# Side-chain changes in a nanobody against a glutaredoxin-related protein

The target is a glutaredoxin-related protein from Pseudomonadota.

Target sequence: MSKPVLFFANLCPDTAPFVAELARLEVDYESVEIMSSMANFKRFLTLRDQHPAFEQAKGNGYIGIPALLWADEQVVLDIHQLKDIFG

Starting nanobody, numbered sequentially along the chain: EVQLVESGGGLVQPGGSLRLSCAASGRTLSTFDVGWFRQAPGQEREFVALIRSGGGSTDYSDSAKGRFTISRDNAKNTVYLQMNSLKPEDTGVYFCAAVLLERPSSLYWGQGTQVTVSS

All structures and binding outcomes described here are computed predictions, not measurements.

## 1. Proline 104 to valine

Relative to the starting nanobody, the design changing proline 104 to valine in CDR3 is predicted to bind worse. Valine replaces a backbone-constraining ring with a branched side chain, but neither version can be placed reliably on the target, so contacts cannot explain the result. The starting sequence remains the working design.

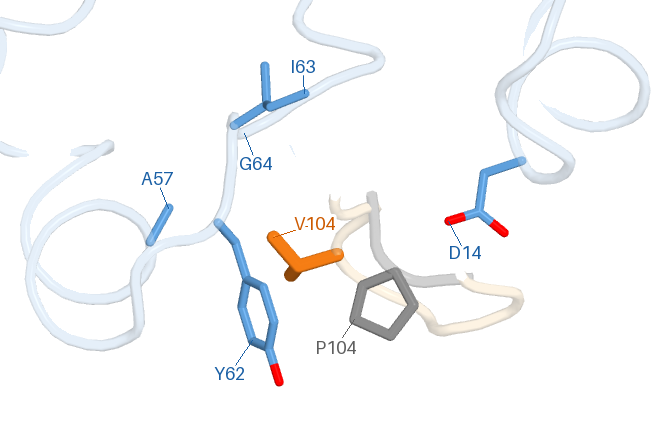
Proline 104 (old side chain, gray) to valine (new, orange), with target Asp14, Ala57, Tyr62, Ile63 and Gly64 in blue. These views use one predicted model apiece and draw its polar contacts as dashes; the description keeps to bonds found in a majority of the models.

## 2. Leucine 101 to glycine

Once leucine 101 in CDR3 is changed to glycine, the nanobody is predicted to become a weaker binder. Losing a hydrophobic side chain and loosening the loop could each be costly, although the binding geometry is again unresolved in both versions. Leucine stays.

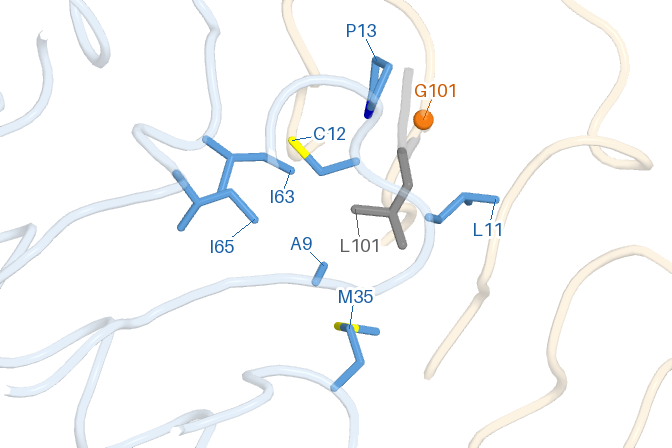
Leucine 101 to glycine, with target residues including Ala9, Leu11 and Cys12.

## 3. Phenylalanine 32 to alanine

Against the working design, changing phenylalanine 32 to alanine in CDR1 gives stronger predicted binding. The nanobody now takes a defined position on the target, yet Ala32 makes no lasting contact there. The benefit is presumably indirect, perhaps because removing the bulky ring lets neighbouring loops settle differently. Ala32 is carried forward.

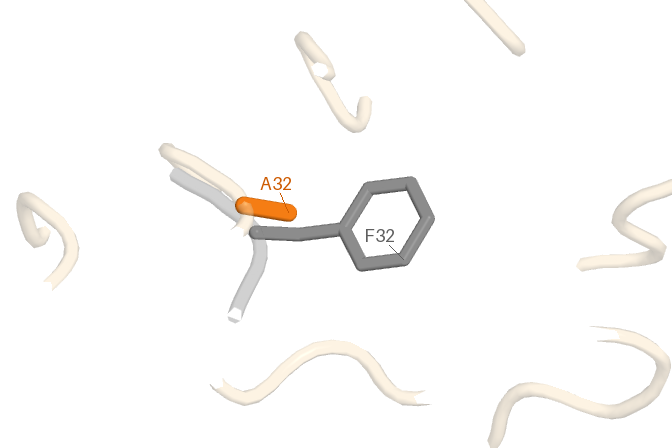
Phenylalanine 32 to alanine, with no target residue near enough to show.

## 4. Arginine 103 to leucine and leucine 107 to isoleucine

Relative to the working design, a nanobody changing arginine 103 to leucine and leucine 107 to isoleucine is expected to bind worse. In CDR3, Arg103 lies against target Pro13 and Asp14, hydrogen-bonding to the backbone of the former and forming a salt bridge with the latter. The binder's Leu107 rests on target Ile63 and shares a backbone hydrogen bond with Gly61.

The variant has no dependable placement. Leucine cannot reproduce arginine's polar interactions, but isoleucine's branching near the backbone may also matter. Neither change is kept.

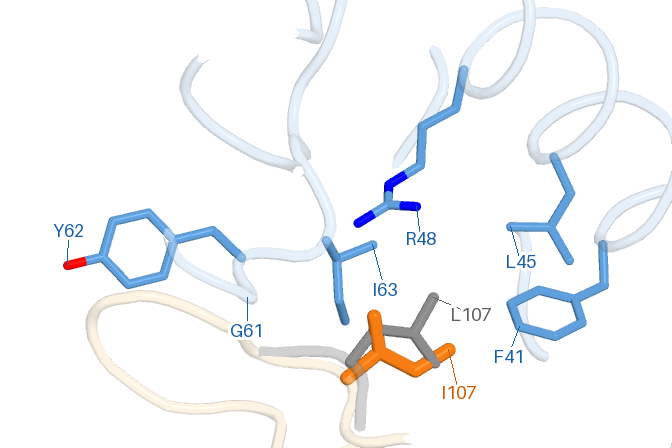
Leucine 107 to isoleucine, with target residues including Phe41, Gly61 and Ile63.

## 5. Aspartate 33 to asparagine

Once aspartate 33 in CDR1 becomes asparagine, the nanobody is expected to bind more tightly. Both residues lie against target Met35, while the binder's Leu50 loses its contact with that methionine, so the contacts do not explain the gain. A neutral amide may be easier to bury beside a hydrophobic side chain than a carboxylate. Asn33 joins the working design.

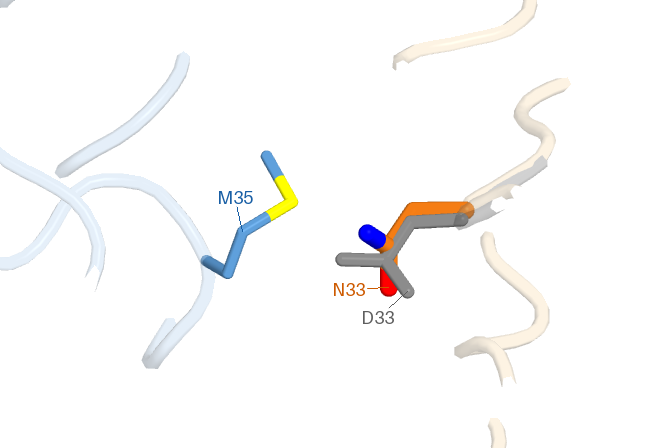
Aspartate 33 to asparagine, beside target Met35.

## 6. Arginine 52 to phenylalanine

Compared with the working design, changing arginine 52 to phenylalanine in CDR2 gives weaker predicted binding. Arg52 donates hydrogen bonds to the backbone of target Met35 and Ser36, whereas phenylalanine only leans against them. That packing apparently fails to compensate, even with a new hydrogen bond from the binder's Asp59 to the backbone of target Met38. Arginine is retained.

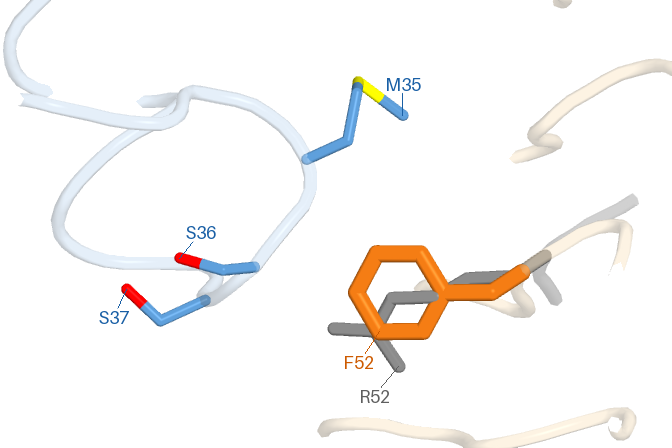
Arginine 52 to phenylalanine, with target Met35, Ser36 and Ser37.

## 7. Proline 104 to methionine

Relative to the working design, the variant changing proline 104 to methionine is predicted to bind far worse. Pro104 sits against target Tyr62, and with methionine the model finds no convincing arrangement of the complex. A long, flexible chain may be a poor substitute for a compact ring against this aromatic surface. The change is dropped.

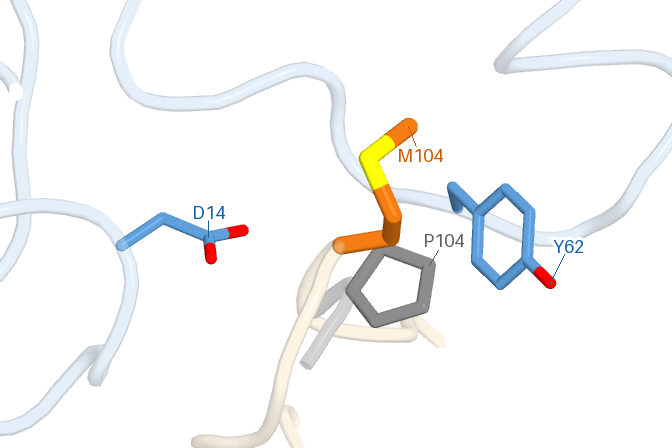
Proline 104 to methionine, with target Asp14 and Tyr62.

## 8. Valine 99 to isoleucine and arginine 103 to proline

Once valine 99 is changed to isoleucine and arginine 103 to proline, the nanobody becomes a much weaker binder in the prediction. Val99, in CDR3, contacts target Phe41 and Ile63, while the variant has no reliable binding geometry. Isoleucine could crowd this hydrophobic patch, and proline both removes the charge paired with target Asp14 and restricts the backbone. The effects cannot be separated, and both changes are discarded.

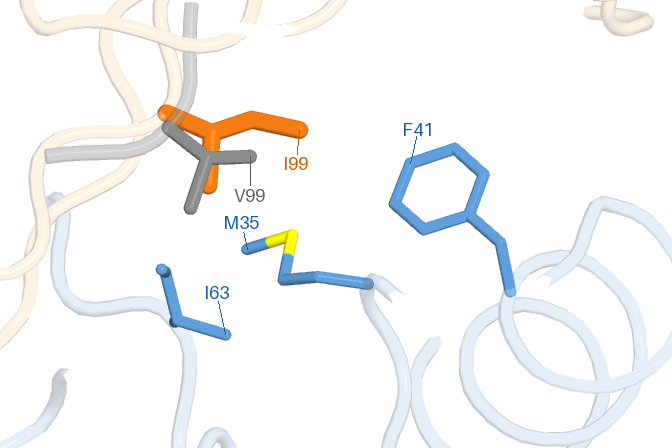
Valine 99 to isoleucine, with target Met35, Phe41 and Ile63.

## 9. Arginine 103 to phenylalanine

Against the working design, changing arginine 103 to phenylalanine gives far weaker computed binding. This change alone is enough to leave the nanobody's placement uncertain. Phenylalanine offers bulk but can form neither the salt bridge to target Asp14 nor the hydrogen bond to the Pro13 backbone, which suggests that arginine's polar end is what matters. Arg103 stays.

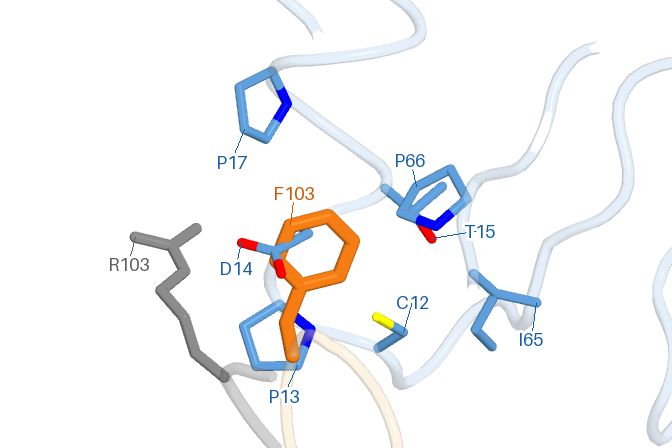
Arginine 103 to phenylalanine, laid onto the earlier design's pose, with target residues including Cys12, Pro13 and Asp14.

## 10. Leucine 50 to phenylalanine and proline 104 to histidine

Relative to the working design, a nanobody changing leucine 50 to phenylalanine and proline 104 to histidine is predicted to bind better. In CDR2, Leu50 has no persistent target contact, whereas the larger Phe50 reaches target Met35 and Phe41, both good partners for an aromatic ring. His104 preserves proline's contact with target Tyr62 and adds a hydrogen bond from its own backbone to target Asp14, which proline, lacking an amide hydrogen, cannot donate.

The binder's Arg103 gives up its hydrogen bond to target Pro13 and its packing against Asp14, but keeps the salt bridge. Either change, or both, could account for the net gain, and both enter the working design.

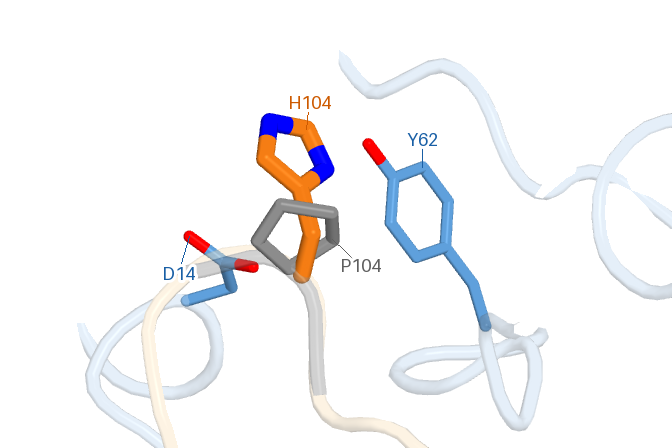
Proline 104 to histidine, with target Asp14 and Tyr62.

## 11. Glutamate 102 to arginine and serine 105 to glycine

Once glutamate 102 is changed to arginine and serine 105 to glycine, the nanobody is predicted to bind much more weakly. In CDR3, Glu102 only grazes target Cys12, Pro13 and Asp14, while Ser105 hydrogen-bonds backbone to backbone with target Ile63 and touches Ile65. No well-defined complex emerges for the variant. Glycine may loosen that backbone pairing, or the charge reversal may disturb the loop beside the binder's Arg103. Neither change is adopted.

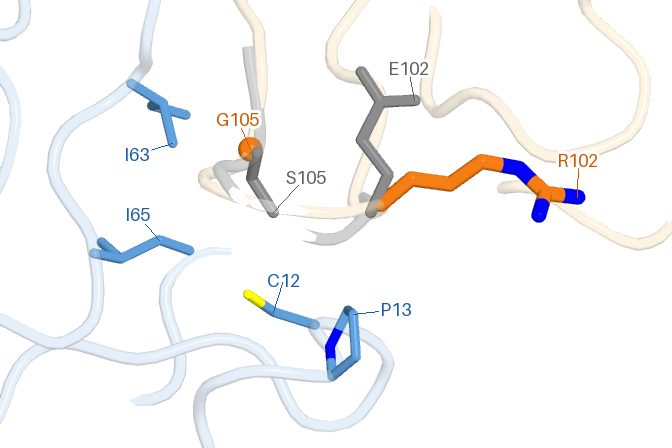
Serine 105 to glycine and glutamate 102 to arginine, with target Cys12, Pro13, Ile63 and Ile65.

## 12. Phenylalanine 50 to tyrosine

Compared with the working design, changing phenylalanine 50 to tyrosine gives far weaker modelled binding. Tyrosine hydrogen-bonds to the backbone of target Met35, but the ring's packing against Met35 and Phe41 disappears. Accommodating the hydroxyl seems to displace the ring from its hydrophobic partners, at a cost the new bond does not repay. Phe50 is kept.

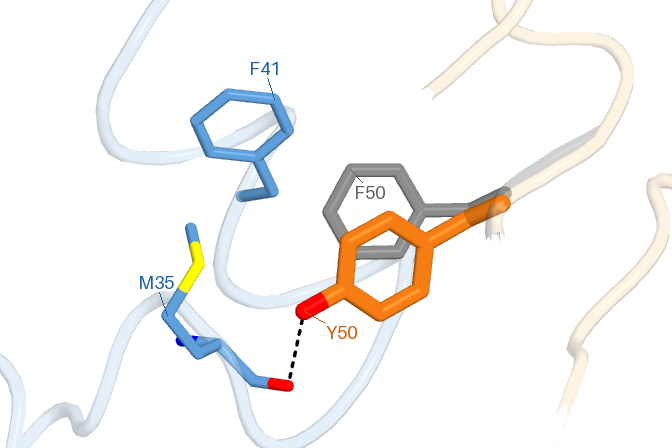
Phenylalanine 50 to tyrosine, with target Met35 and Phe41.

## 13. Phenylalanine 50 to aspartate

Relative to the working design, the variant changing phenylalanine 50 to aspartate is expected to bind far worse. It can no longer be positioned with confidence. Aspartate is short and charged, so it probably forfeits the ring's contact with target Met35 and Phe41 while being costly to bury beside them. The working design is unchanged.

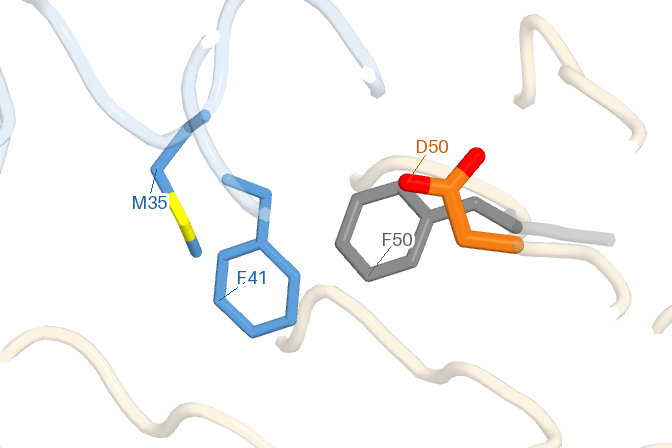
Phenylalanine 50 to aspartate, with target Met35 and Phe41.

## 14. Valine 99 to leucine and arginine 103 to serine

Once valine 99 is changed to leucine and arginine 103 to serine, the nanobody is expected to be a much weaker binder. Leu99 touches target Met35, Phe41 and Ile63, as valine now does. Ser103 hydrogen-bonds to target Asp14 but lacks arginine's salt bridge and its contact with Pro13.

Elsewhere, the binder's Phe50 parts from target Phe41, and its Arg52 loses the hydrogen bond to target Ser36. The missing charge, a shift caused by the larger leucine, or both may be responsible. The pair is set aside.

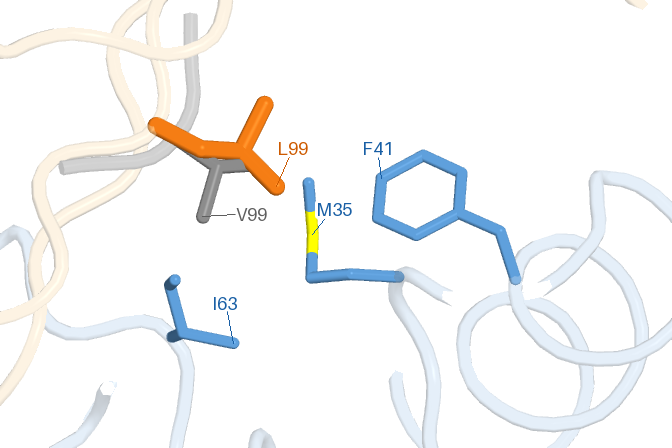
Valine 99 to leucine, with target Met35, Phe41 and Ile63.

## 15. Valine 99 to methionine and leucine 101 to isoleucine

Against the working design, changing valine 99 to methionine and leucine 101 to isoleucine gives far weaker predicted binding. Leu101 fits against target Ala9, Leu11 and Cys12, and Val99 against target Met35, Phe41 and Ile63, whereas the variant has no trustworthy placement. Both replacements remain hydrophobic, so shape probably matters at one or both positions. Neither is carried forward.

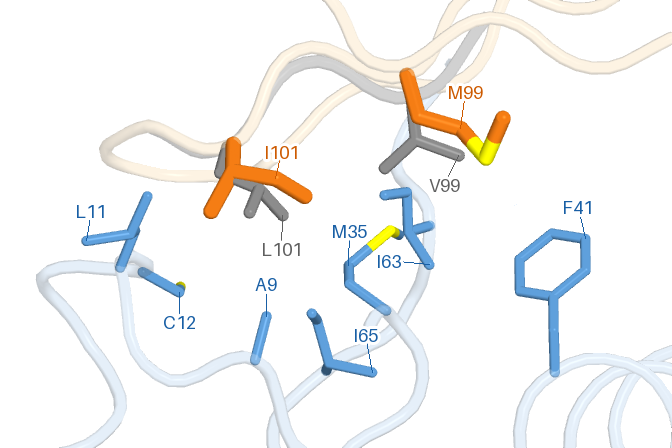
Leucine 101 to isoleucine and valine 99 to methionine, with target residues including Ala9, Leu11, Cys12, Met35 and Phe41.

## 16. Arginine 52 to tyrosine

Relative to the working design, the variant changing arginine 52 to tyrosine is predicted to bind about the same. Tyrosine exchanges the hydrogen bonds to the backbone of target Met35 and Ser36 for packing against Met38, and the binder's Arg103 loses contact with target Pro13. The new packing may offset these losses. Phenylalanine does not make that contact in design 6, although the surrounding sequence differs there. The working design keeps Arg52.

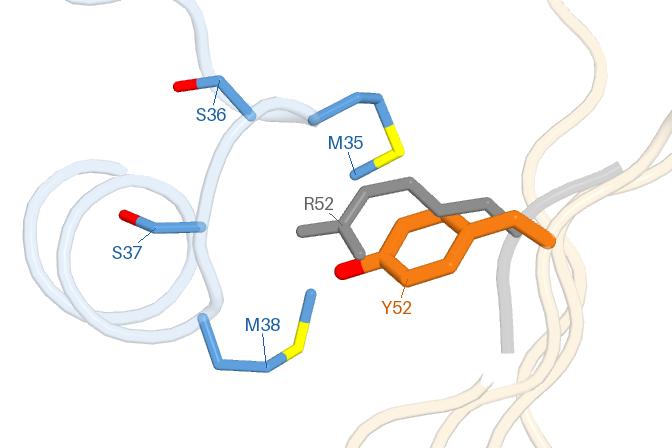
Arginine 52 to tyrosine, with target Met35, Ser36, Ser37 and Met38.

## What the target wants from a binder

The best overall is design 10, which combines phenylalanine 32 to alanine, aspartate 33 to asparagine, leucine 50 to phenylalanine and proline 104 to histidine. It is predicted to bind far better than the starting nanobody, with moderate confidence in the modelled interface.

Final sequence: EVQLVESGGGLVQPGGSLRLSCAASGRTLSTANVGWFRQAPGQEREFVAFIRSGGGSTDYSDSAKGRFTISRDNAKNTVYLQMNSLKPEDTGVYFCAAVLLERHSSLYWGQGTQVTVSS

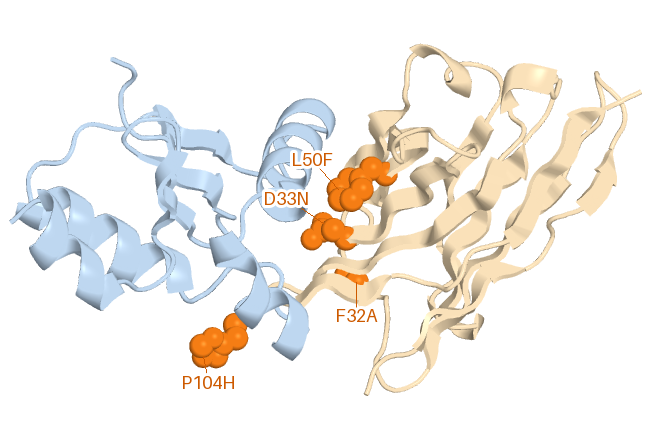
The whole final complex, with the target in pale blue, the nanobody in pale orange and side chains that differ from the start as orange spheres.

The predictions favor close hydrophobic cover of target Met35, Phe41 and Ile63, supplied by the binder's Phe50, Val99, Leu107 and framework Phe37. The binder's Leu101 covers target Ala9, Leu11 and Cys12, while its Phe47 and Asp59 meet target Met38. In CDR1, the predictions favor a small residue at position 32 and a neutral amide at 33.

Among polar contacts, they favor Arg103 paired with target Asp14, and backbone hydrogen bonds from the binder's His104, Ser105 and Leu107 to target Asp14, Ile63 and Gly61 respectively, with His104 also resting on target Tyr62. Position 52 accepts either arginine bonding to the target backbone or tyrosine lying against target Met38.

The predictions argue against a hydroxyl or negative charge at binder position 50, phenylalanine at 52, glycine at 101, valine or methionine at 104, and replacing Arg103. Larger residues at 99 and glycine at 105 also warrant caution, although that evidence comes only from paired changes.